# Antibody substitutions against a HEAT repeat protein

The target is a PBS lyase HEAT domain protein repeat-containing protein from Methanococcales.

Target sequence: MNYKKMFRLGNRSKLKALKEIYNKDVDEILELEILEDVFTLVRETKEKDLEDIIYEFQTFDPKNREIIALGIKIIGKVGEKYVEEVYNYIPFLIKSLDSEFEVIRYASAEALAKIPSKLTIYAYPKLIKNMDNKVYADALVSLIFKAENKEAILLELYKNFDSFYSLYVLKKIAEIDKNLVYDFIPLVLKHINKEEAKEFLRYLKGYDDKV

Starting antibody Fv, numbered sequentially along each chain: VH: DVQLQESGPSLVKPSQTLSLTCSVTGDSRSSYRVSWIRKFPGNRLEYMGYVRYRGSTYYNPSLKSRISITRDTSKNQYYLDLNSVTTEDTATYYCANGFMDYWGQGTLVTVSA VL: DIVLTQSPATLSVTPGNSVSLSCRASQSVDFGLHWYQQKSHESPRLLIKFAFESESGIPSRFSGSGSGTDFTLSINSVETEDFGMYFCQQSKSKVYTFGGGTKLEIK

This is the structural model for those sequences.
């Protein structure tokens, strides 16, 4: 159990160490006193360069993006229970939503959804702009649950109501509180050729007044 | 609800070891880290260190040669030992749970000949 | 060590007025700045975590702002129970440090 030494080796050893750490319960992870080392590995590992291109085509070793994503998942797992242990890493997780690699973006979105902090809510503009992905859509719903004032998020969703999962997110919001979505009806009608839009309108009008 | 209470001597002679106990009750098992903090005359606060439930510790480097923080999980008690005290160690000593969300009442320890 | 400088050292205010307390860090602590209240003969009470996240049960008249090196605790419409000492504390470094405090007293 010399994880700090393994982090200084190649990607195979790094990923092995991260997998072992990720499979531990959160309190065990904290007792290792390695969370800062995990974050340093995530922050300092380059997502892509010329060697990564060559590596991707010519070797069986794990890629840098897999190391980064698993490190982010560890941070999210710990932060779900002990937000104070990862609070300073939240700005990096929000920035990681801009990664060109979906494995990194999805790990970041899932981590931000799990961490019970008001700071994570600042991720919503980036999530809304990429809702052709269900992981982002689900993370956005989680952020909406956490927000005390949902108005800014709903306005941004309204202005960017053109993603594959926009209707899905709106339906999930309606399941929380139908009153939050009535202003969207004119916009949903513009999409009436989609079965999801018809189902949404039937849900609002019909059957389920009690939820 | 978590409740913490410090106990131990109120007077310690120079060069002796200051030993305090923190008793924790009402724990919902949300956090098992206990910290020690002291407040000097004149309102200056100093973080001393912590122990986690499974025994890993952190000590303020300014105290590292003199401090020991331990626990007895069967009694849910946490212990502070500060060796070789001087009058400069006169302070109110607190224990706190988690990220210092809940503090004990504090105990004044005077170091005097 | 990260030095936290609180100003003013003492702040005299008439109940009902609003005040702001300053905490400046010697280097960036990101959002890792926390505010405590300590009344005479009481233990410290955590008010605000991570610059602006209020603890449960803290009156809404207390709010925090700032990031990096400059932080503010604001108290809207000070009440008589608010008088006492206020401390900031950083957690960016494991060597947690506290500010020297601001004494809030009745004018």
């Amino acid at each position: 159990m010399n994880y700090k030494k393994m982090f200084r080796l190649g990607n195979r050893s790094k990923l092995k160490a991260l997998k072992e750490i990720y499979n531990k319960d959160v309190d065990e992870i904290l007792e290792l006193e390695i969370l800062e080392d995990v974050f340093t590995l995530v922050r300092e590992t380059k997502e892509k360069d010329l060697e990564d291109i060559i590596y991707e085509f010519q070797t069986f070793d794990p890629k840098n993006r897999e190391i980064i994503a698993l490190g982010i998942k560890i941070i999210g797992k710990v932060g779900e229970k002990y937000v104070e242990e990862v609070y300073n890493y939240i700005p990096f997780l929000i920035k990681s939503l801009d990664s060109e690699f979906e494995v990194i973006r999805y790990a970041s979105a899932e981590a931000l959804a799990k961490i019970p902090s008001k700071l994570t809510i600042y991720a919503y503009p980036k999530l809304i702009k990429n809702m052709d992905n269900k992981v982002y859509a689900d993370a956005l719903v989680s952020l909406i649950f956490k927000a005390e004032n949902k108005e800014a998020i709903l306005l941004e969703l309204y202005k960017n109501f053109d993603s594959f999962y926009s209707l899905y997110v709106l339906k999930k919001i309606a399941e929380i509180d139908k009153n939050l979505v009535y202003d969207f009806i004119p916009l949903v009608l513009k999409h009436i050729n989609k079965e999801e839009a018809k189902e949404f309108l039937r849900y609002l009008k019909g059957y389920d007044d009690k939820v | 609800d978590v409740q913490l209470q410090e106990s131990g001597p109120s007077l310690v002679k120079p060069s002796q070891t200051l030993s305090l106990t923190c008793s924790v009750t009402g724990d919902s098992r949300s956090s098992y880290r206990v910290s020690w903090i002291r407040k000097f005359p004149g309102n200056r606060l100093e973080y001393m260190g912590y122990v986690r439930y499974r025994g890993s510790t952190y000590y303020n480097p300014s105290l590292k040669s003199r401090i020991s923080i331990t626990r007895d999980t069967s009694k849910n008690q946490y212990y502070l030992d500060l060796n070789s005290v001087t009058t400069e160690d006169t302070a109110t000593y607190y224990c706190a749970n988690g990220f210092m969300d809940y503090w004990g009442q504090g105990t004044l320890v005077t170091v005097s000949a | 060590d990260i030095v936290l400088t609180q100003s003013p050292a003492t702040l005299s205010v008439t109940p009902g007025n609003s005040v702001s307390l300053s905490c400046r860090a010697s280097q960036s602590v990101d959002f890792g700045l926390h505010w405590y209240q300590q009344k005479s003969h009481e233990s410290p009470r955590l008010l605000i975590k991570f610059a602006f996240e209020s603890e449960s049960g803290i009156p809404s008249r207390f709010s925090g702002s700032g990031s990096g090196t400059d932080f503010t605790l604001s108290i809207n419409s000070v009440e008589t129970e608010d008088f006492g000492m206020y401390f900031c504390q950083q957690s960016k470094s494991k060597v947690y440090t506290f500010g020297g405090g601001t004494k809030l007293e009745i004018k």

All complexes here are computer models, and the binding outcomes drawn from them are predictions, not measurements.

## The heavy-chain loops and their light-chain neighbors

The first variant pairs heavy-chain R54P with light-chain F52L. Arg54, in CDR-H2, forms salt bridges with target Asp25 and Glu28 and a backbone hydrogen bond to Glu31, while Phe52, in CDR-L2, rests on target Leu119. Scored against the parent, the variant is predicted to bind far worse. No reliable complex emerges. Proline lacks both the charge and the backbone NH, but either substitution could be responsible.

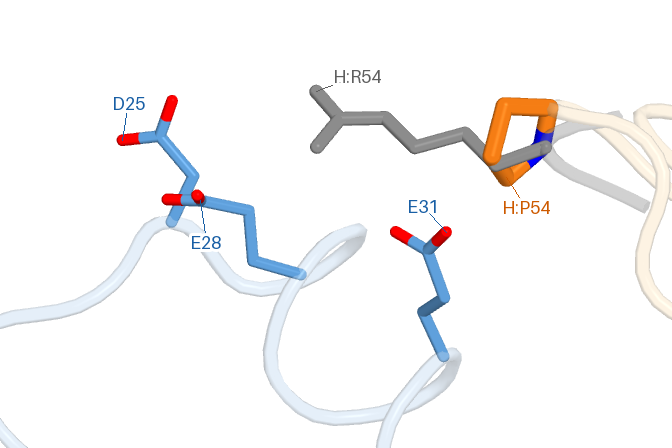
Heavy-chain R54P near target Asp25, Glu28 and Glu31, with the old side chain gray, the new one orange and target residues blue. These views use one predicted model apiece and draw its polar contacts as dashes; only those that persist from model to model count as bonds in the text.

Heavy-chain R33K alters a CDR-H1 arginine that forms a salt bridge with target Glu85. This binder should hold the target more avidly than the parent, and it becomes the new parent. Lysine keeps the bridge, and heavy-chain Tyr32 now lies against target Leu30 and Glu85. The slimmer cation may let its neighbor settle.

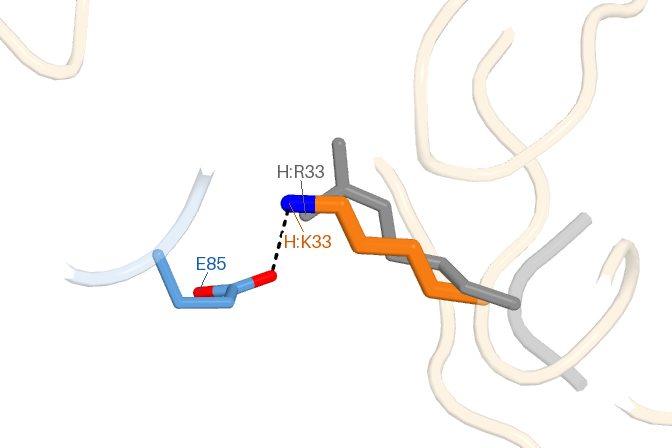
Heavy-chain R33K beside target Glu85.

Heavy-chain S56A removes a CDR-H2 hydroxyl that hydrogen-bonds to target Glu31 and Glu33. This probably leaves binding about as tight, and the parent stays. Alanine retains the backbone bond and packing with Glu31, and heavy-chain Gly55 adds a backbone bond there, so the hydroxyl seems dispensable.

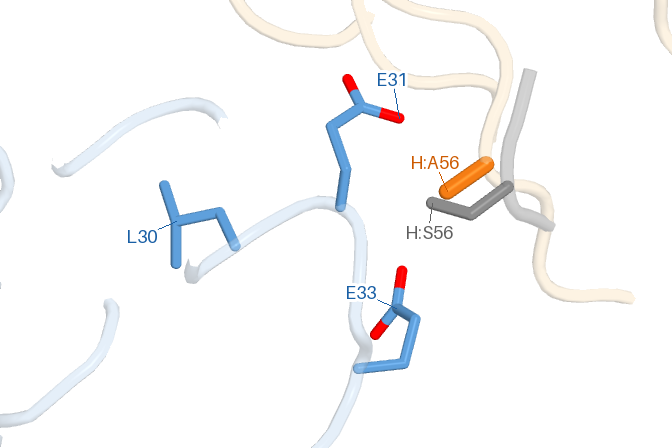
Heavy-chain S56A with target Leu30, Glu31 and Glu33.

Heavy-chain R54T comes with light-chain E53D. Arg54 lies against target Glu31, while Glu53, in CDR-L2, hydrogen-bonds to target Ser117 and the backbone of Lys118 and Leu119. Here predicted binding drops sharply. The variant has no trustworthy pose. Aspartate may be too short to reach, or the acidic surface may need the arginine.

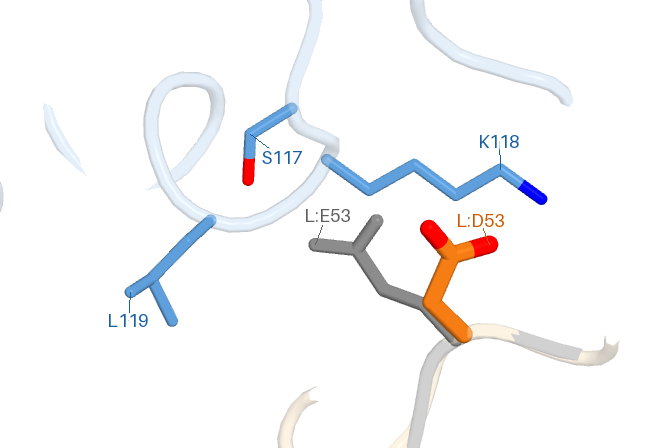
Light-chain E53D, overlaid on the parent's pose, near target Ser117, Lys118 and Leu119.

Next come heavy-chain R29E and Y50D. Arg29, in CDR-H1, only grazes target Tyr82, whereas Tyr50, in CDR-H2, packs against target Glu33 and hydrogen-bonds to it. The pair probably makes a much worse binder. The model cannot place it with confidence, plausibly because added negative charge repels this glutamate-rich surface.

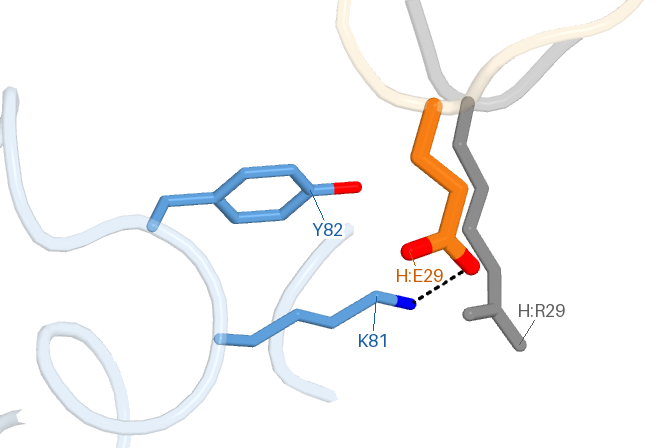
Heavy-chain R29E near target Lys81 and Tyr82.

Heavy-chain Y32S and Y50F change neighboring parts of the site. Tyr32 covers target Leu30, Tyr82 and Glu85 and hydrogen-bonds to the last, while Tyr50 bonds to Glu33. Predicted binding after these substitutions is weaker. Ser32 bonds to Glu84 and Glu85 but loses Leu30, and Phe50 makes no lasting contact. The lost ring, the lost hydroxyl or both may explain the decline.

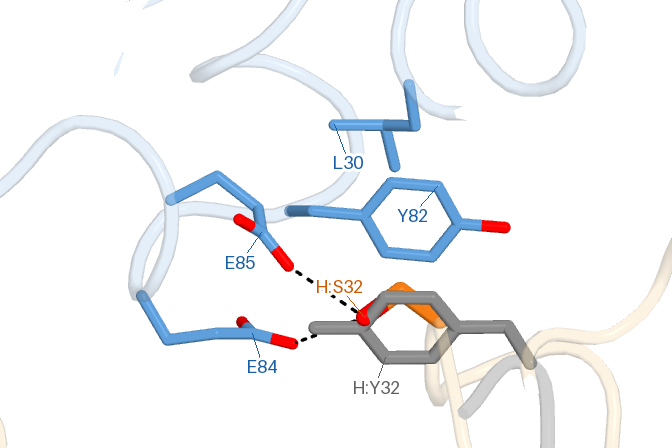
Heavy-chain Y32S among target Leu30, Tyr82, Glu84 and Glu85.

## CDR-L3 and target Asn88

Light-chain K92Y and V95P both fall in CDR-L3. Lys92 makes a backbone hydrogen bond to target Asn88, and Val95 has no consistent contact. Compared with the parent, this variant is predicted to bind better, and both substitutions carry forward. Tyr92 keeps the bond and adds packing against Asn88. Pro95 stays clear of the target but may stiffen the loop, so the credit cannot be divided.

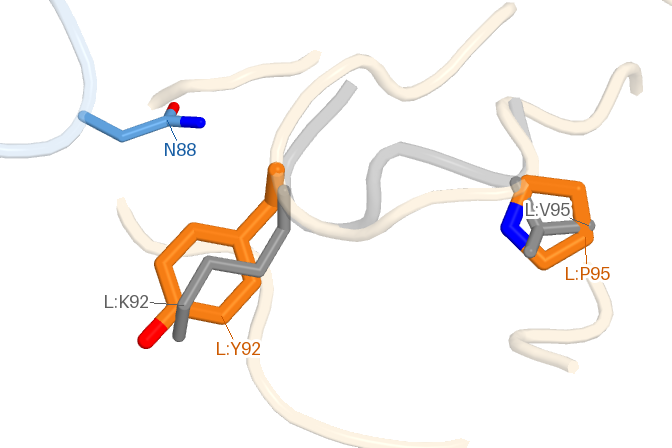
Light-chain K92Y and V95P near target Asn88.

## The acidic patch and the surface around target Leu119

Heavy-chain Y32G is combined with heavy-chain G55Y. Tyr32 spans target Leu30 and Tyr82 and bonds to Glu84 and Glu85, while Gly55 bonds through its backbone to Glu31. This binder should hold the target less avidly than the parent. Gly32 merely brushes Tyr82, and Tyr55 trades the backbone bond for packing on Glu31. The added ring apparently cannot make up for these losses.

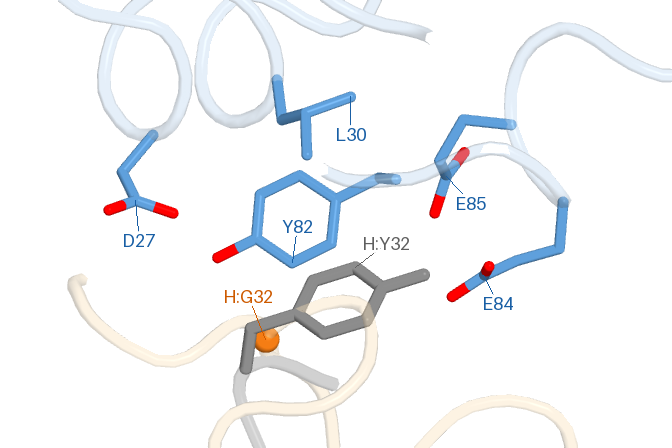
Heavy-chain Y32G with target Asp27, Leu30, Tyr82, Glu84 and Glu85.

Heavy-chain R52S accompanies light-chain F52Y. Arg52, in CDR-H2, forms salt bridges with target Glu33 and Glu85 and bonds to the Leu30 backbone. Phe52 sits against target Lys118, Leu119 and Tyr122. The pair probably leaves binding far looser. No dependable pose is found. Serine has neither arginine's reach nor its charge, though the new tyrosine may also contribute.

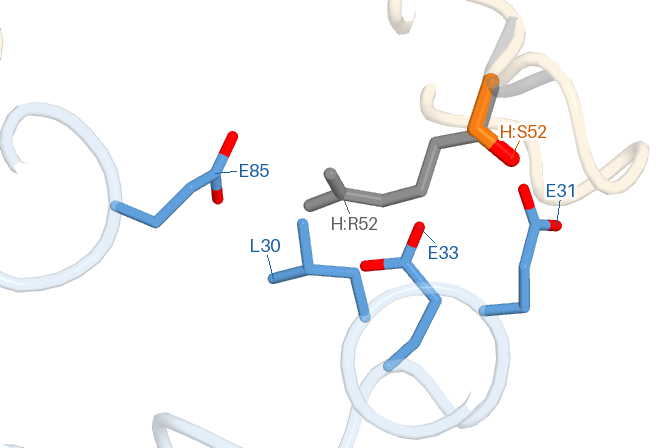
Heavy-chain R52S, overlaid on the parent's pose, near target Leu30, Glu31, Glu33 and Glu85.

Heavy-chain Y50T and light-chain F52L replace the rings that meet target Glu33 and the Lys118, Leu119 and Tyr122 cluster, respectively. Here computed binding falls steeply. The complex is too uncertain to read contacts from. Threonine probably cannot reach Glu33, and leucine offers less flat surface than phenylalanine.

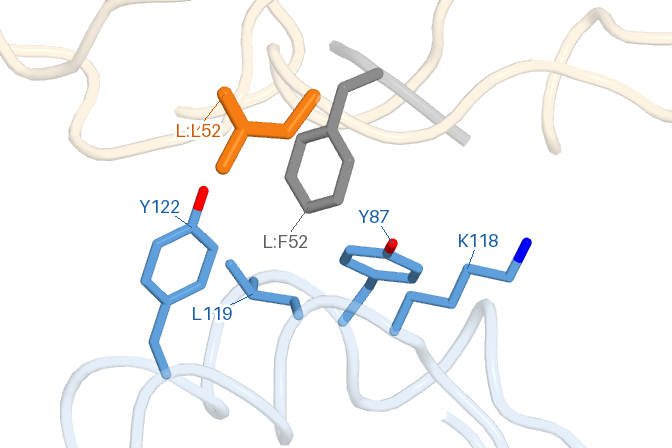
Light-chain F52L near target Tyr87, Lys118, Leu119 and Tyr122.

Heavy-chain R29M is paired with light-chain F50S. Arg29 skims target Lys81 and Tyr82, while Phe50, in CDR-L2, presses against target Glu84 and Tyr87. The result is probably a far worse binder. Met29 packs against Lys81, but Ser50 hardly reaches Tyr87, and light-chain Glu53 also loses its packing there. The missing ring is the likelier cause.

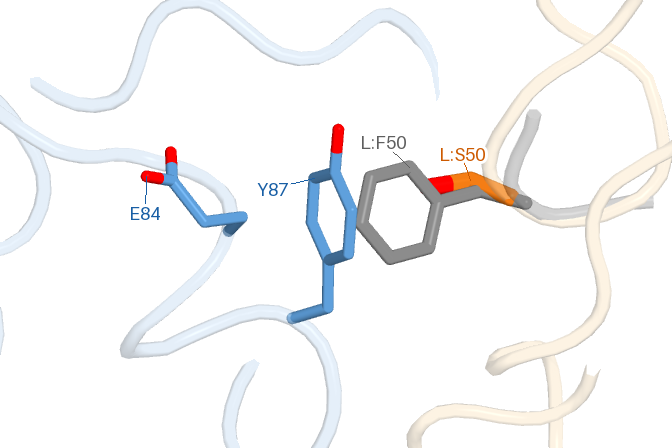
Light-chain F50S beside target Glu84 and Tyr87.

Heavy-chain R52N, on its own, replaces the arginine linking target Glu33 and Glu85. Predicted binding after this substitution is much weaker, with no convincing pose. Changing this position alone is therefore enough to unsettle the model, presumably because a short, neutral amide cannot bridge the carboxylates.

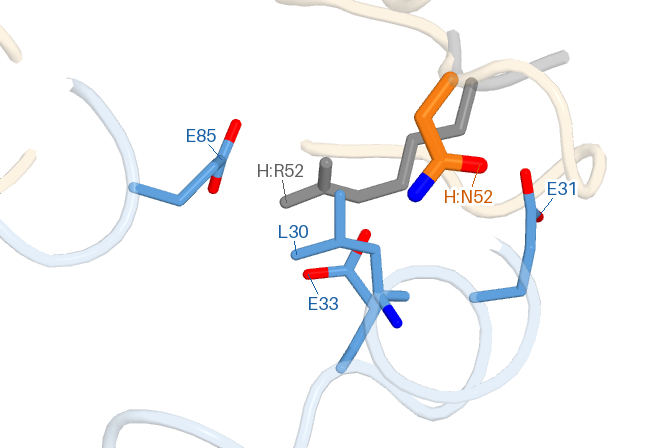
Heavy-chain R52N, overlaid on the parent's pose, near target Leu30, Glu31, Glu33 and Glu85.

## Around target Glu84, Glu85 and Asn88

Heavy-chain K33R and light-chain Y92K restore starting residues. Lys33 pairs with target Glu85, and Tyr92 both packs against and bonds to target Asn88. Set against the parent, the variant is predicted to bind worse. Arg33 keeps the salt bridge, but Lys92 scarcely meets Asn88. This fits the earlier gains, although it does not separate the two effects.

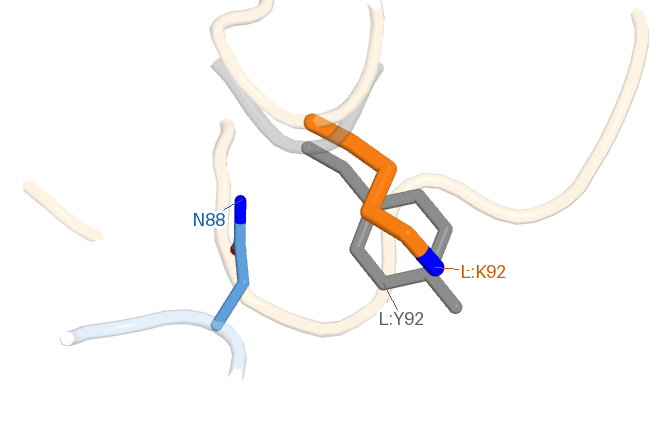
Light-chain Y92K beside target Asn88.

Heavy-chain F99G comes with light-chain D30Q. Phe99, in CDR-H3, leans on target Glu84, and Asp30, in CDR-L1, just brushes target Pro91. This binder should hold the target more avidly than the parent, and both substitutions are kept. Gly99 only grazes Glu84, and Gln30 lightly touches Asn88 and Pro91. These contacts do not explain the gain, though less crowding or less negative charge might.

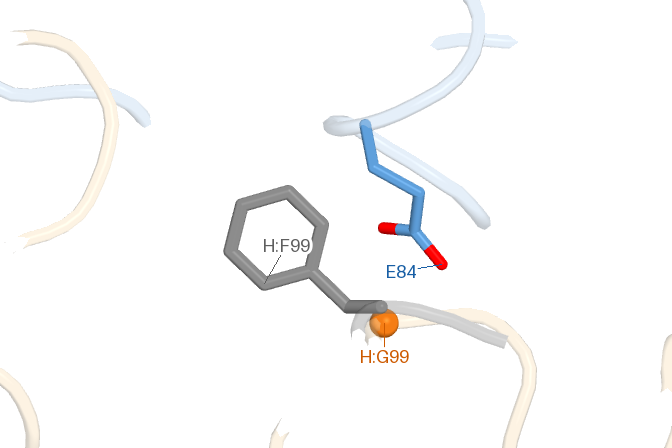
Heavy-chain F99G beside target Glu84.

## What the target asks of a binder

The best design carries heavy-chain R33K and F99G with light-chain D30Q, K92Y and V95P. It has a confidently modeled interface and is predicted to bind far better than the starting antibody.

Final sequence: VH: DVQLQESGPSLVKPSQTLSLTCSVTGDSRSSYKVSWIRKFPGNRLEYMGYVRYRGSTYYNPSLKSRISITRDTSKNQYYLDLNSVTTEDTATYYCANGGMDYWGQGTLVTVSA VL: DIVLTQSPATLSVTPGNSVSLSCRASQSVQFGLHWYQQKSHESPRLLIKFAFESESGIPSRFSGSGSGTDFTLSINSVETEDFGMYFCQQSYSKPYTFGGGTKLEIK

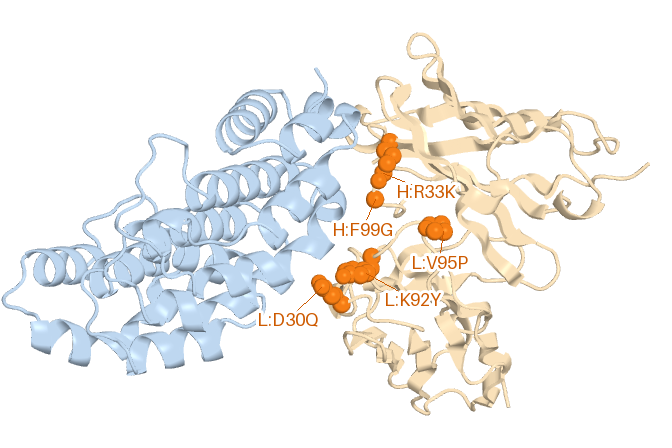
The final complex, with the target pale blue, the binder pale orange and side chains that differ from the start shown as orange spheres.

On the heavy chain, the predictions favor cations and hydrogen-bond donors facing the target's glutamates. The firmest evidence is for Arg52, bridging Glu33 and Glu85, and for lysine over arginine at position 33. Paired substitutions also support keeping Tyr32, Tyr50 and Arg54. Position 56 tolerates alanine, and position 99 needs no ring.

On the light chain, they favor aromatic rings: Phe50 against target Glu84 and Tyr87, Phe52 against Leu119 and Tyr122, and Tyr92, together with Pro95, near Asn88. Glu53 supplies a long acceptor for target Ser117 and the adjoining backbone. All of this light-chain evidence comes from paired changes.

The models argue against adding acids opposite the acidic patch, shortening the side chains that bridge it, and shrinking the rings that cover target Leu30, Tyr87 and Leu119.